# Designing a minibinder against a Hahella DsrE family protein

An exposed β-strand poses a chemical problem: its backbone offers hydrogen bonds to any matching strand, so a specific partner must also suit the side chains around it. On this DsrE family protein from Hahella, those surroundings mix greasy patches with charges of both signs. Our starting point is a 91-residue minibinder that lays its first strand against the site.

All structures and outcomes here come from computation, and none from measurement.

Target sequence: MDTKEIWLIYHKASLNPNTPMNMDGSTYAVGIIAAPGKDLQDALVRFHELLKSNHMELLDLWKCIKHNANDYGLANEDPNEIERAIHKAQEHGKAFYACGLSSEVLAAQGIK

Starting binder: MREVAKEIIKLAIKYGWDVLNIVAQDDELNVHIRKIVNGVAINIRLYAEVPGRPVAIIEYEEVESGRILEERDVYDPEELLEIAKELFERN

This is the structural model for those sequences.
């Protein structure tokens, strides 16, 4: 199985009523997507494919970093959501959400 | 399980619990809800229905050490909703 580099993409995107990730009636979410790509431009293709297929529009993008396996601890002992999404992205060759927070949650918790 | 998770998220917000993660993509569901009570984090983690696996894990974690003091697997979405309501009302 070919292993691609994984890019972590920090973004804000709209949520529509038919967006699967819209669990609470929110209008946007912020999150981190793990996207496979040989370079950033390639990874962004898969990032945009995920947003489009889920009826989401990009509102802001402020950080894109290449995953470095040495920067994370042992996934088997203390797996985290980023490691899970990276493994799924490698396994399936498409983008996966690592984590997300809805606009309703952000407002309730005082997070901007 | 999606509908139960939506209700639990709604209740978590209503009762002032922290929602730390909401991911719903394809057949994946991953929601993390938490409240710290007297140095113990009560974590409610929600997952998609997969045969033979829990739909939720409720963890009592000592905040200072990160040690898991107690863990409960829940396999039935209707039972989960009632457990979550009790946790929200009690804490």
């Amino acid at each position: 199985m070919d292993t691609k580099e994984i890019w972590l993409i920090y973004h804000k995107a709209s949520l529509n009523p038919n967006t699967p990730m819209n669990m609470d009636g929110s209008t946007y979410a912020v999150g981190i997507i793990a996207a496979p790509g040989k370079d950033l431009q390639d990874a962004l293709v898969r990032f945009h494919e995920l947003l489009k297929s889920n009826h989401m529009e990009l509102l802001d993008l402020w950080k894109c970093i290449k995953h470095n396996a040495n920067d994370y601890g042992l996934a088997n002992e203390d797996p985290n959501e980023i490691e899970r999404a990276i493994h799924k992205a490698q396994e399936h060759g498409k983008a996966f959400y690592a984590c997300g927070l809805s606009s309703e949650v952000l407002a309730a918790q005082g997070i901007k | 399980m999606r509908e139960v998770a939506k209700e639990i998220i709604k209740l978590a917000i209503k009762y002032g619990w922290d929602v730390l993660n909401i991911v719903a993509q394809d057949d994946e569901l991953n929601v993390h809800i938490r409240k710290i009570v007297n140095g113990v984090a009560i974590n409610i983690r929600l997952y998609a229905e997969v045969p033979g696996r829990p739909v939720a894990i409720i963890e009592y974690e000592e905040v200072e050490s990160g040690r898991i003091l107690e863990e409960r697997d829940v396999y039935d979405p209707e039972e989960l909703l009632e457990i979550a309501k009790e946790l929200f009302e009690r804490n």

Each round alters the best binder so far, called the parent. Residues belong to the binder unless marked as the target's.

## Round 1: V19I

V19, on the first strand, rests against target V105, and its backbone hydrogen-bonds to target Q109. Is V19I likely to harm binding? No, it is predicted to be neutral. Isoleucine keeps both interactions, so its extra carbon seems to add little. The parent stays.

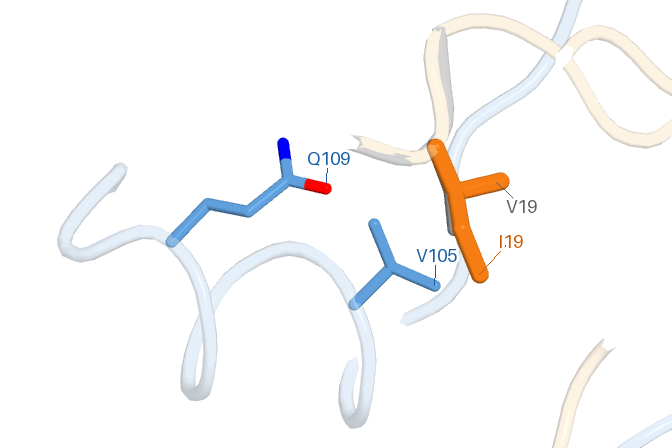
V19I beside target V105 and Q109, with the old side chain gray, the new one orange and target residues blue. The close-ups each come from a single predicted structure, whose polar contacts are dashed; a bond that most other predictions lack is treated as absent in the text.

## Round 2: I13F

I13, on the first helix, only grazes target D24, V105 and A108. How does I13F change predicted binding? It leaves it about as is. The ring settles against those residues and target E104, but may gain little among acidic neighbors. The change is dropped.

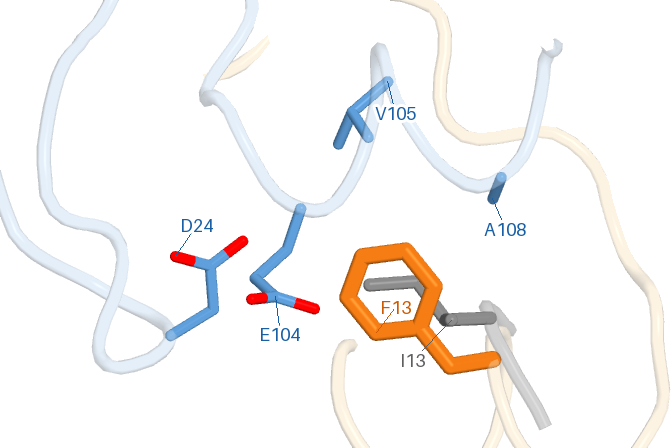
I13F with target D24, E104, V105 and A108.

## Round 3: D18Y/A24R/E28K

On the first strand, D18 brushes target Q109 and A24 touches target M23. On the second, E28 forms a salt bridge with target K88. Does this variant gain or lose predicted affinity? It loses heavily, and no reliable bound structure emerges. Arginine may crowd position 24, and lysine may repel target K88, but the causes cannot be separated. The parent stays.

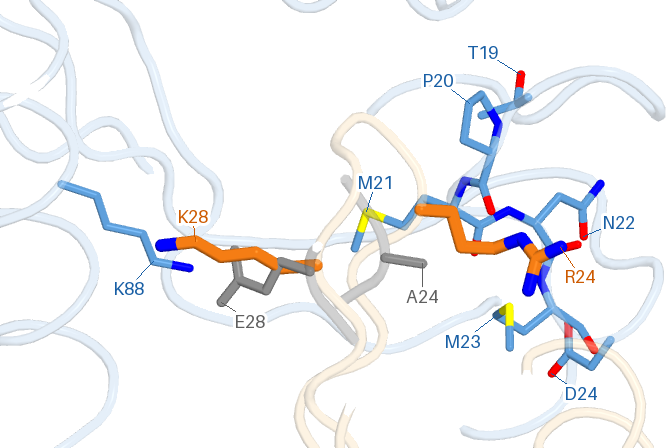
A24R and E28K laid onto the parent's pose, near target P20, M23 and K88.

## Round 4: A24L

A24 puts just a methyl group against target M23. How is predicted binding affected by A24L? Very negatively, again without a trustworthy pose, so alanine stays. Space here is probably tight, which could also account for the failure with arginine.

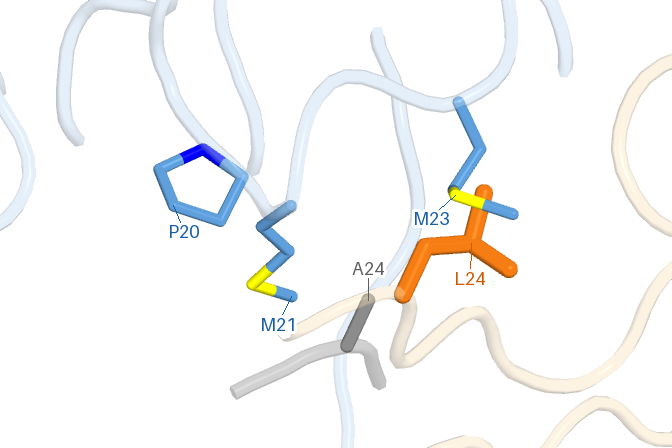
A24L laid onto the parent's pose, near target P20, M21 and M23.

## Round 5: L20I

L20, on the first strand, skims target L101. Does L20I undermine what the parent does well? No, it keeps pace in the predictions. Isoleucine makes the same glancing contact, suggesting that the target hardly senses the difference. Leucine stays.

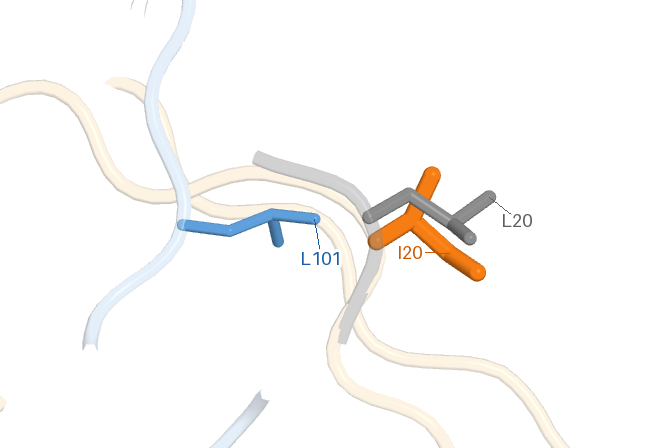
L20I beside target L101.

## Round 6: I13K

I13 lies loosely near target D24, V105 and A108. Is I13K likely to be harmful to binding? No, likely beneficial, and it becomes the parent. Lysine forms a salt bridge with target D24 and leans on target E104 and V105. Since phenylalanine added contact without benefit, matching the acidic patch's charge is the probable gain.

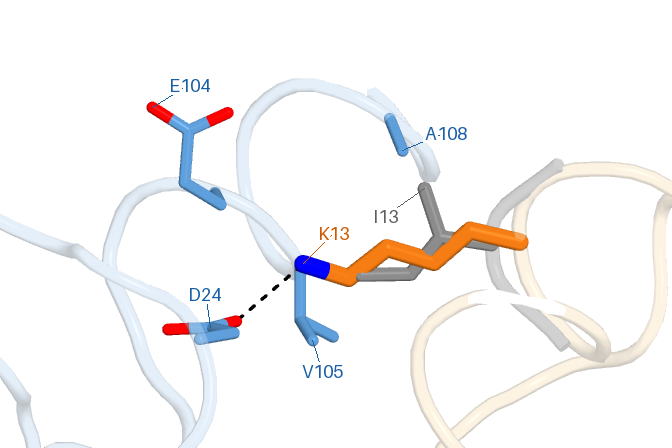
I13K with target D24, E104, V105 and A108.

## Round 7: L20F/N21R/E28D

L20 grazes target G100 and L101. N21 touches target C99 and hydrogen-bonds to the target's G100 backbone, while E28 pairs with target K88. What does this trio do to predicted binding? It erodes it sharply and is discarded.

F20 still only brushes the target, and D28 keeps the salt bridge. R21 reaches target D78 and E81 but abandons asparagine's contacts with the target strand. That trade may be costly, though it is not tested alone.

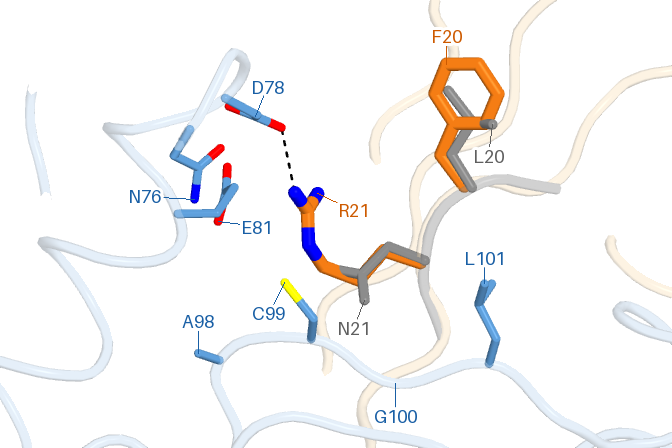
N21R and L20F near target D78, E81, C99, G100 and L101.

## Round 8: I22S

I22, on the first strand, presses against target M23 and pairs backbone to backbone with target G100. Does I22S gain or lose affinity? It is predicted to lose, so isoleucine stays. The backbone bond survives, but serine gives up the contact with target M23. A small polar group probably leaves this greasy spot underfilled.

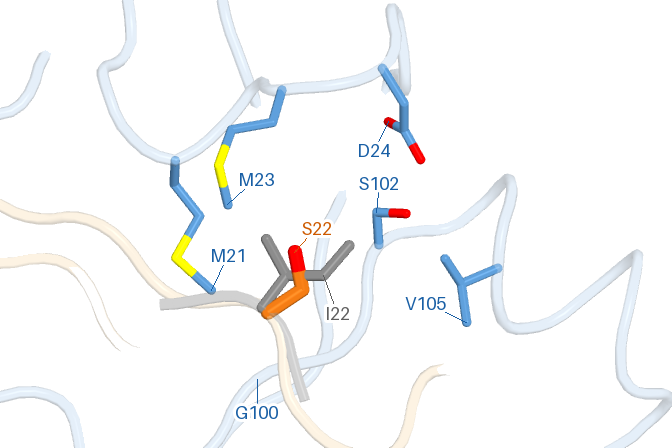
I22S near target M23 and G100.

## Round 9: I22M

Again the starting point is I22, with its side chain on target M23 and its backbone bonded to target G100. How is predicted binding affected by I22M? Positively, giving a new parent. Methionine keeps both interactions and extends to target L101, S102 and V105. Its flexible, unbranched chain appears to reach surface that isoleucine cannot.

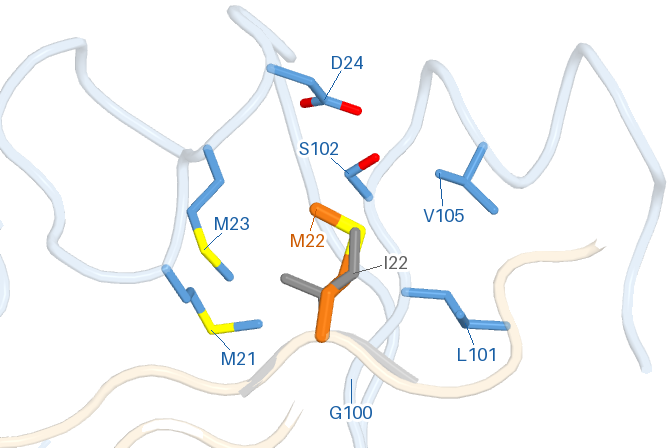
I22M with target M23, G100, L101, S102 and V105.

## Round 10: K6E/M22S/E28D

K6, on the first helix, touches target M23. M22 spans target M23, L101, S102 and V105, and E28 lies against target K88. Does this combination undermine the parent? Yes, severely in the predictions, and it is dropped.

E6 still meets target M23 and D28 bridges to target R84 and K88, but S22 retains only the backbone bond. Round 8 makes serine the leading suspect, without clearing the other changes.

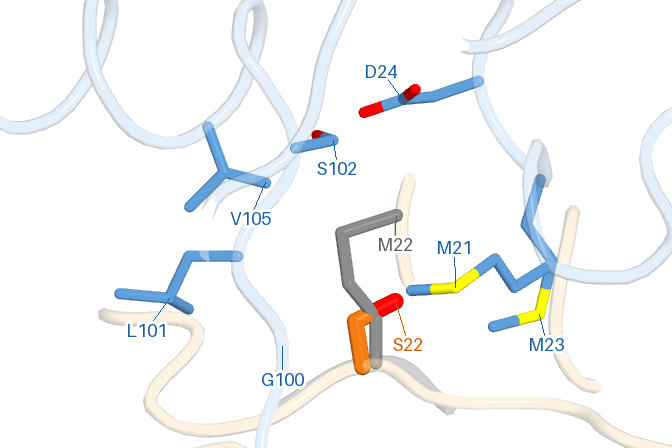
M22S near target M23, G100, L101, S102 and V105.

## Round 11: E28D

E28 rests on target K88. Is E28D alone likely to harm binding? No, it is likely neutral. Aspartate forms salt bridges with target R84 and K88, yet the contacts do not explain why this brings no gain. The parent stays, and E28D looks an unlikely cause of the earlier losses.

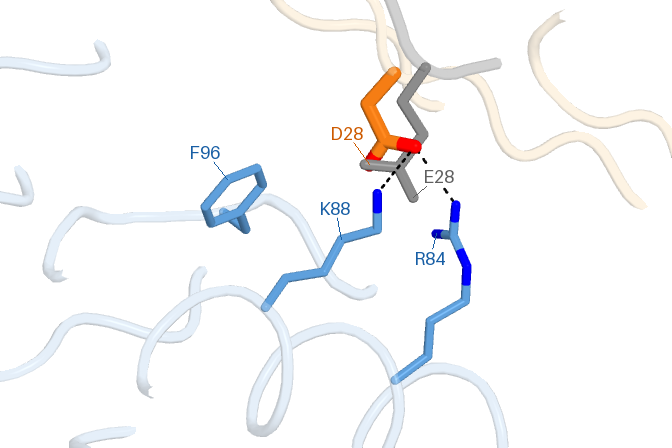
E28D with target R84, K88 and F96.

## Round 12: V19I

In the current parent, V19 touches target V105. How does V19I alter predicted binding now? It leaves it essentially unchanged. Isoleucine keeps that contact and regains the backbone hydrogen bond to target Q109, apparently too little to matter. Valine stays.

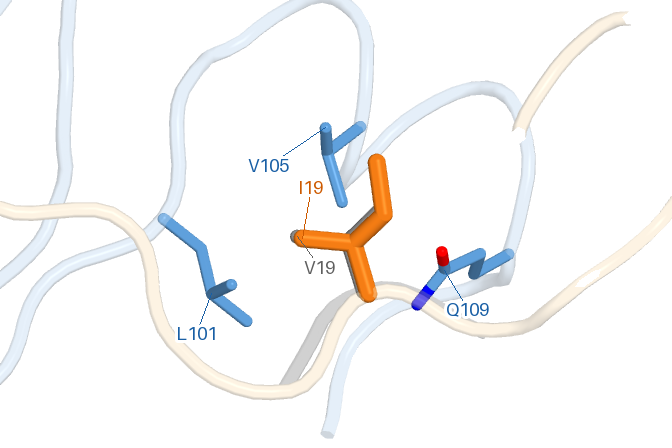
V19I with target L101, V105 and Q109.

## Round 13: M22R/D26N/E28L

M22 lies between target M23 and V105, the loop residue D26 pairs with target K94, and E28 meets target K88. Does this variant gain or lose affinity? The predicted loss is large, with no dependable pose, and the parent stays. Putting a charge in a greasy spot and removing acids near target lysines could each contribute.

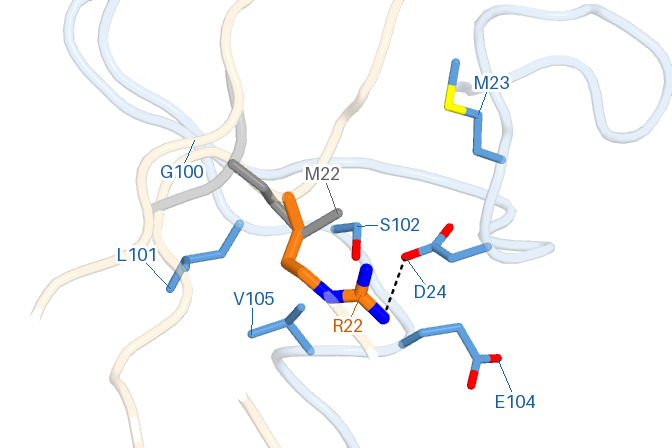
M22R near target M23, D24, L101 and V105.

## Round 14: D18Y

D18 makes only faint contact with target Q109. How is predicted binding affected by D18Y? It isn't, really. Tyrosine lies against that glutamine without evident benefit and is not kept. This points to A24R or E28K as the likelier trouble in round 3.

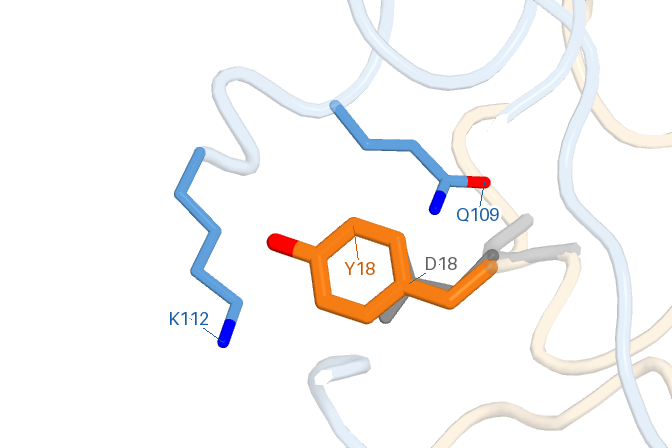
D18Y with target Q109 and K112.

## Round 15: V19I/E28D/I57V

V19 touches target V105 and E28 touches target K88, while I57, on the fourth strand, has no lasting target contact. Do these changes undermine the parent? No, they are predicted to build on it, and all are carried forward.

The I19 backbone bonds to target Q109. D28 bridges to target R84 and K88 and meets target F96, although D26 loses its salt bridge. V19I and E28D were each neutral alone, so small effects may add up, or I57V may adjust the fold. No single change earns the credit.

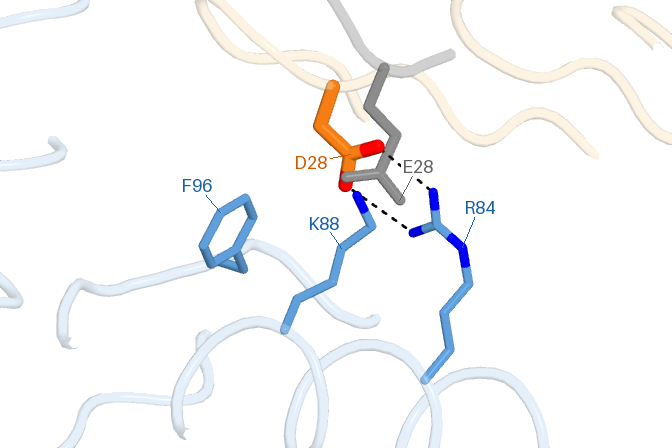
E28D beside target R84, K88 and F96.

## Round 16: M22I

M22 now contacts target M23, D24, L101, S102 and V105. Is M22I likely to harm binding? Yes, the predicted loss is large, so methionine stays. Isoleucine keeps only target M23 and the backbone bond, and neighboring N21 and V23 also shed contacts. Methionine's reach may help seat the whole strand.

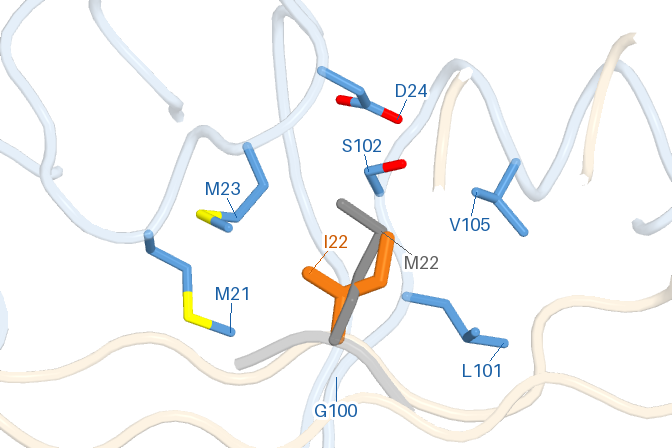
M22I with target M23, D24, G100, L101, S102 and V105.

## Round 17: K13R

K13 forms a salt bridge with target D24. What does K13R do to predicted binding? It leaves it much the same. Arginine pairs with target E104 instead, suggesting that either acid can serve a positive charge here. Lysine stays.

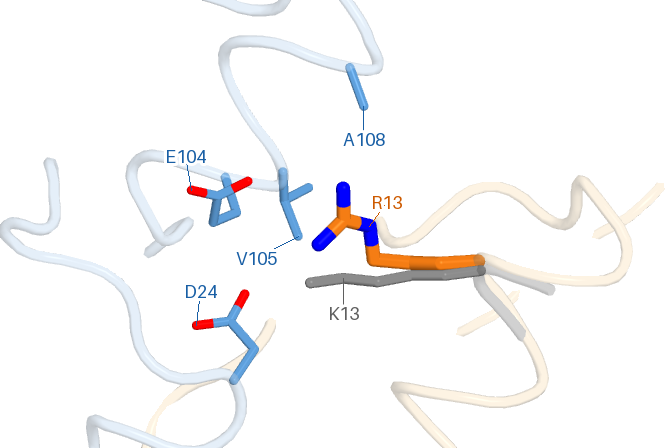
K13R with target D24, E104, V105 and A108.

## The best design

The round 15 binder is the best overall. It carries I13K/V19I/I22M/E28D/I57V, has a confidently modelled interface and is predicted to bind far better than the start.

Final binder: MREVAKEIIKLAKKYGWDILNMVAQDDDLNVHIRKIVNGVAINIRLYAEVPGRPVAVIEYEEVESGRILEERDVYDPEELLEIAKELFERN

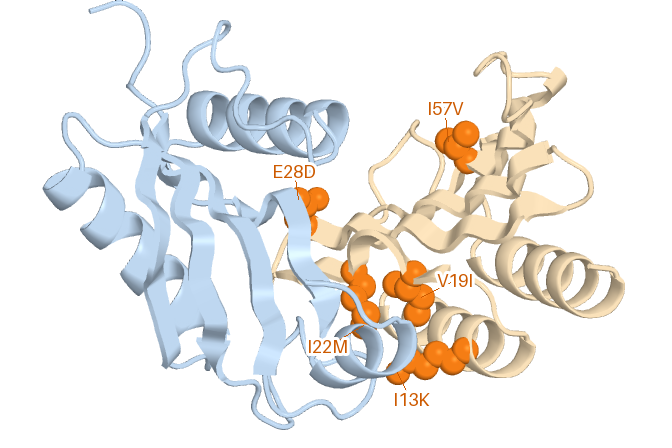
The final complex, with the target pale blue, the binder pale orange and side chains that differ from the start as orange spheres.

## What this target wants

The predictions favor a binder strand anchored by hydrogen bonds from N21, M22 and Q25 to the target backbone between A95 and G100. V23 covers target Y97 and C99, while K6, I9, L29 and V31 help surround target M23.

Position 22 does best with methionine's long, flexible, nonpolar chain, and position 24 with little alanine. Position 13 favors lysine or arginine, facing target D24 and E104. An acid at position 28 suits target R84 and K88, and valine or isoleucine at position 19 suits target V105.

The predictions argue against bulk at position 24 and serine or isoleucine at 22. Arginine at 21 or 22 and losing the acid at 28 also look risky, though these appear only in combinations. Extra aromatic contact at 13 or 18 brings no predicted gain.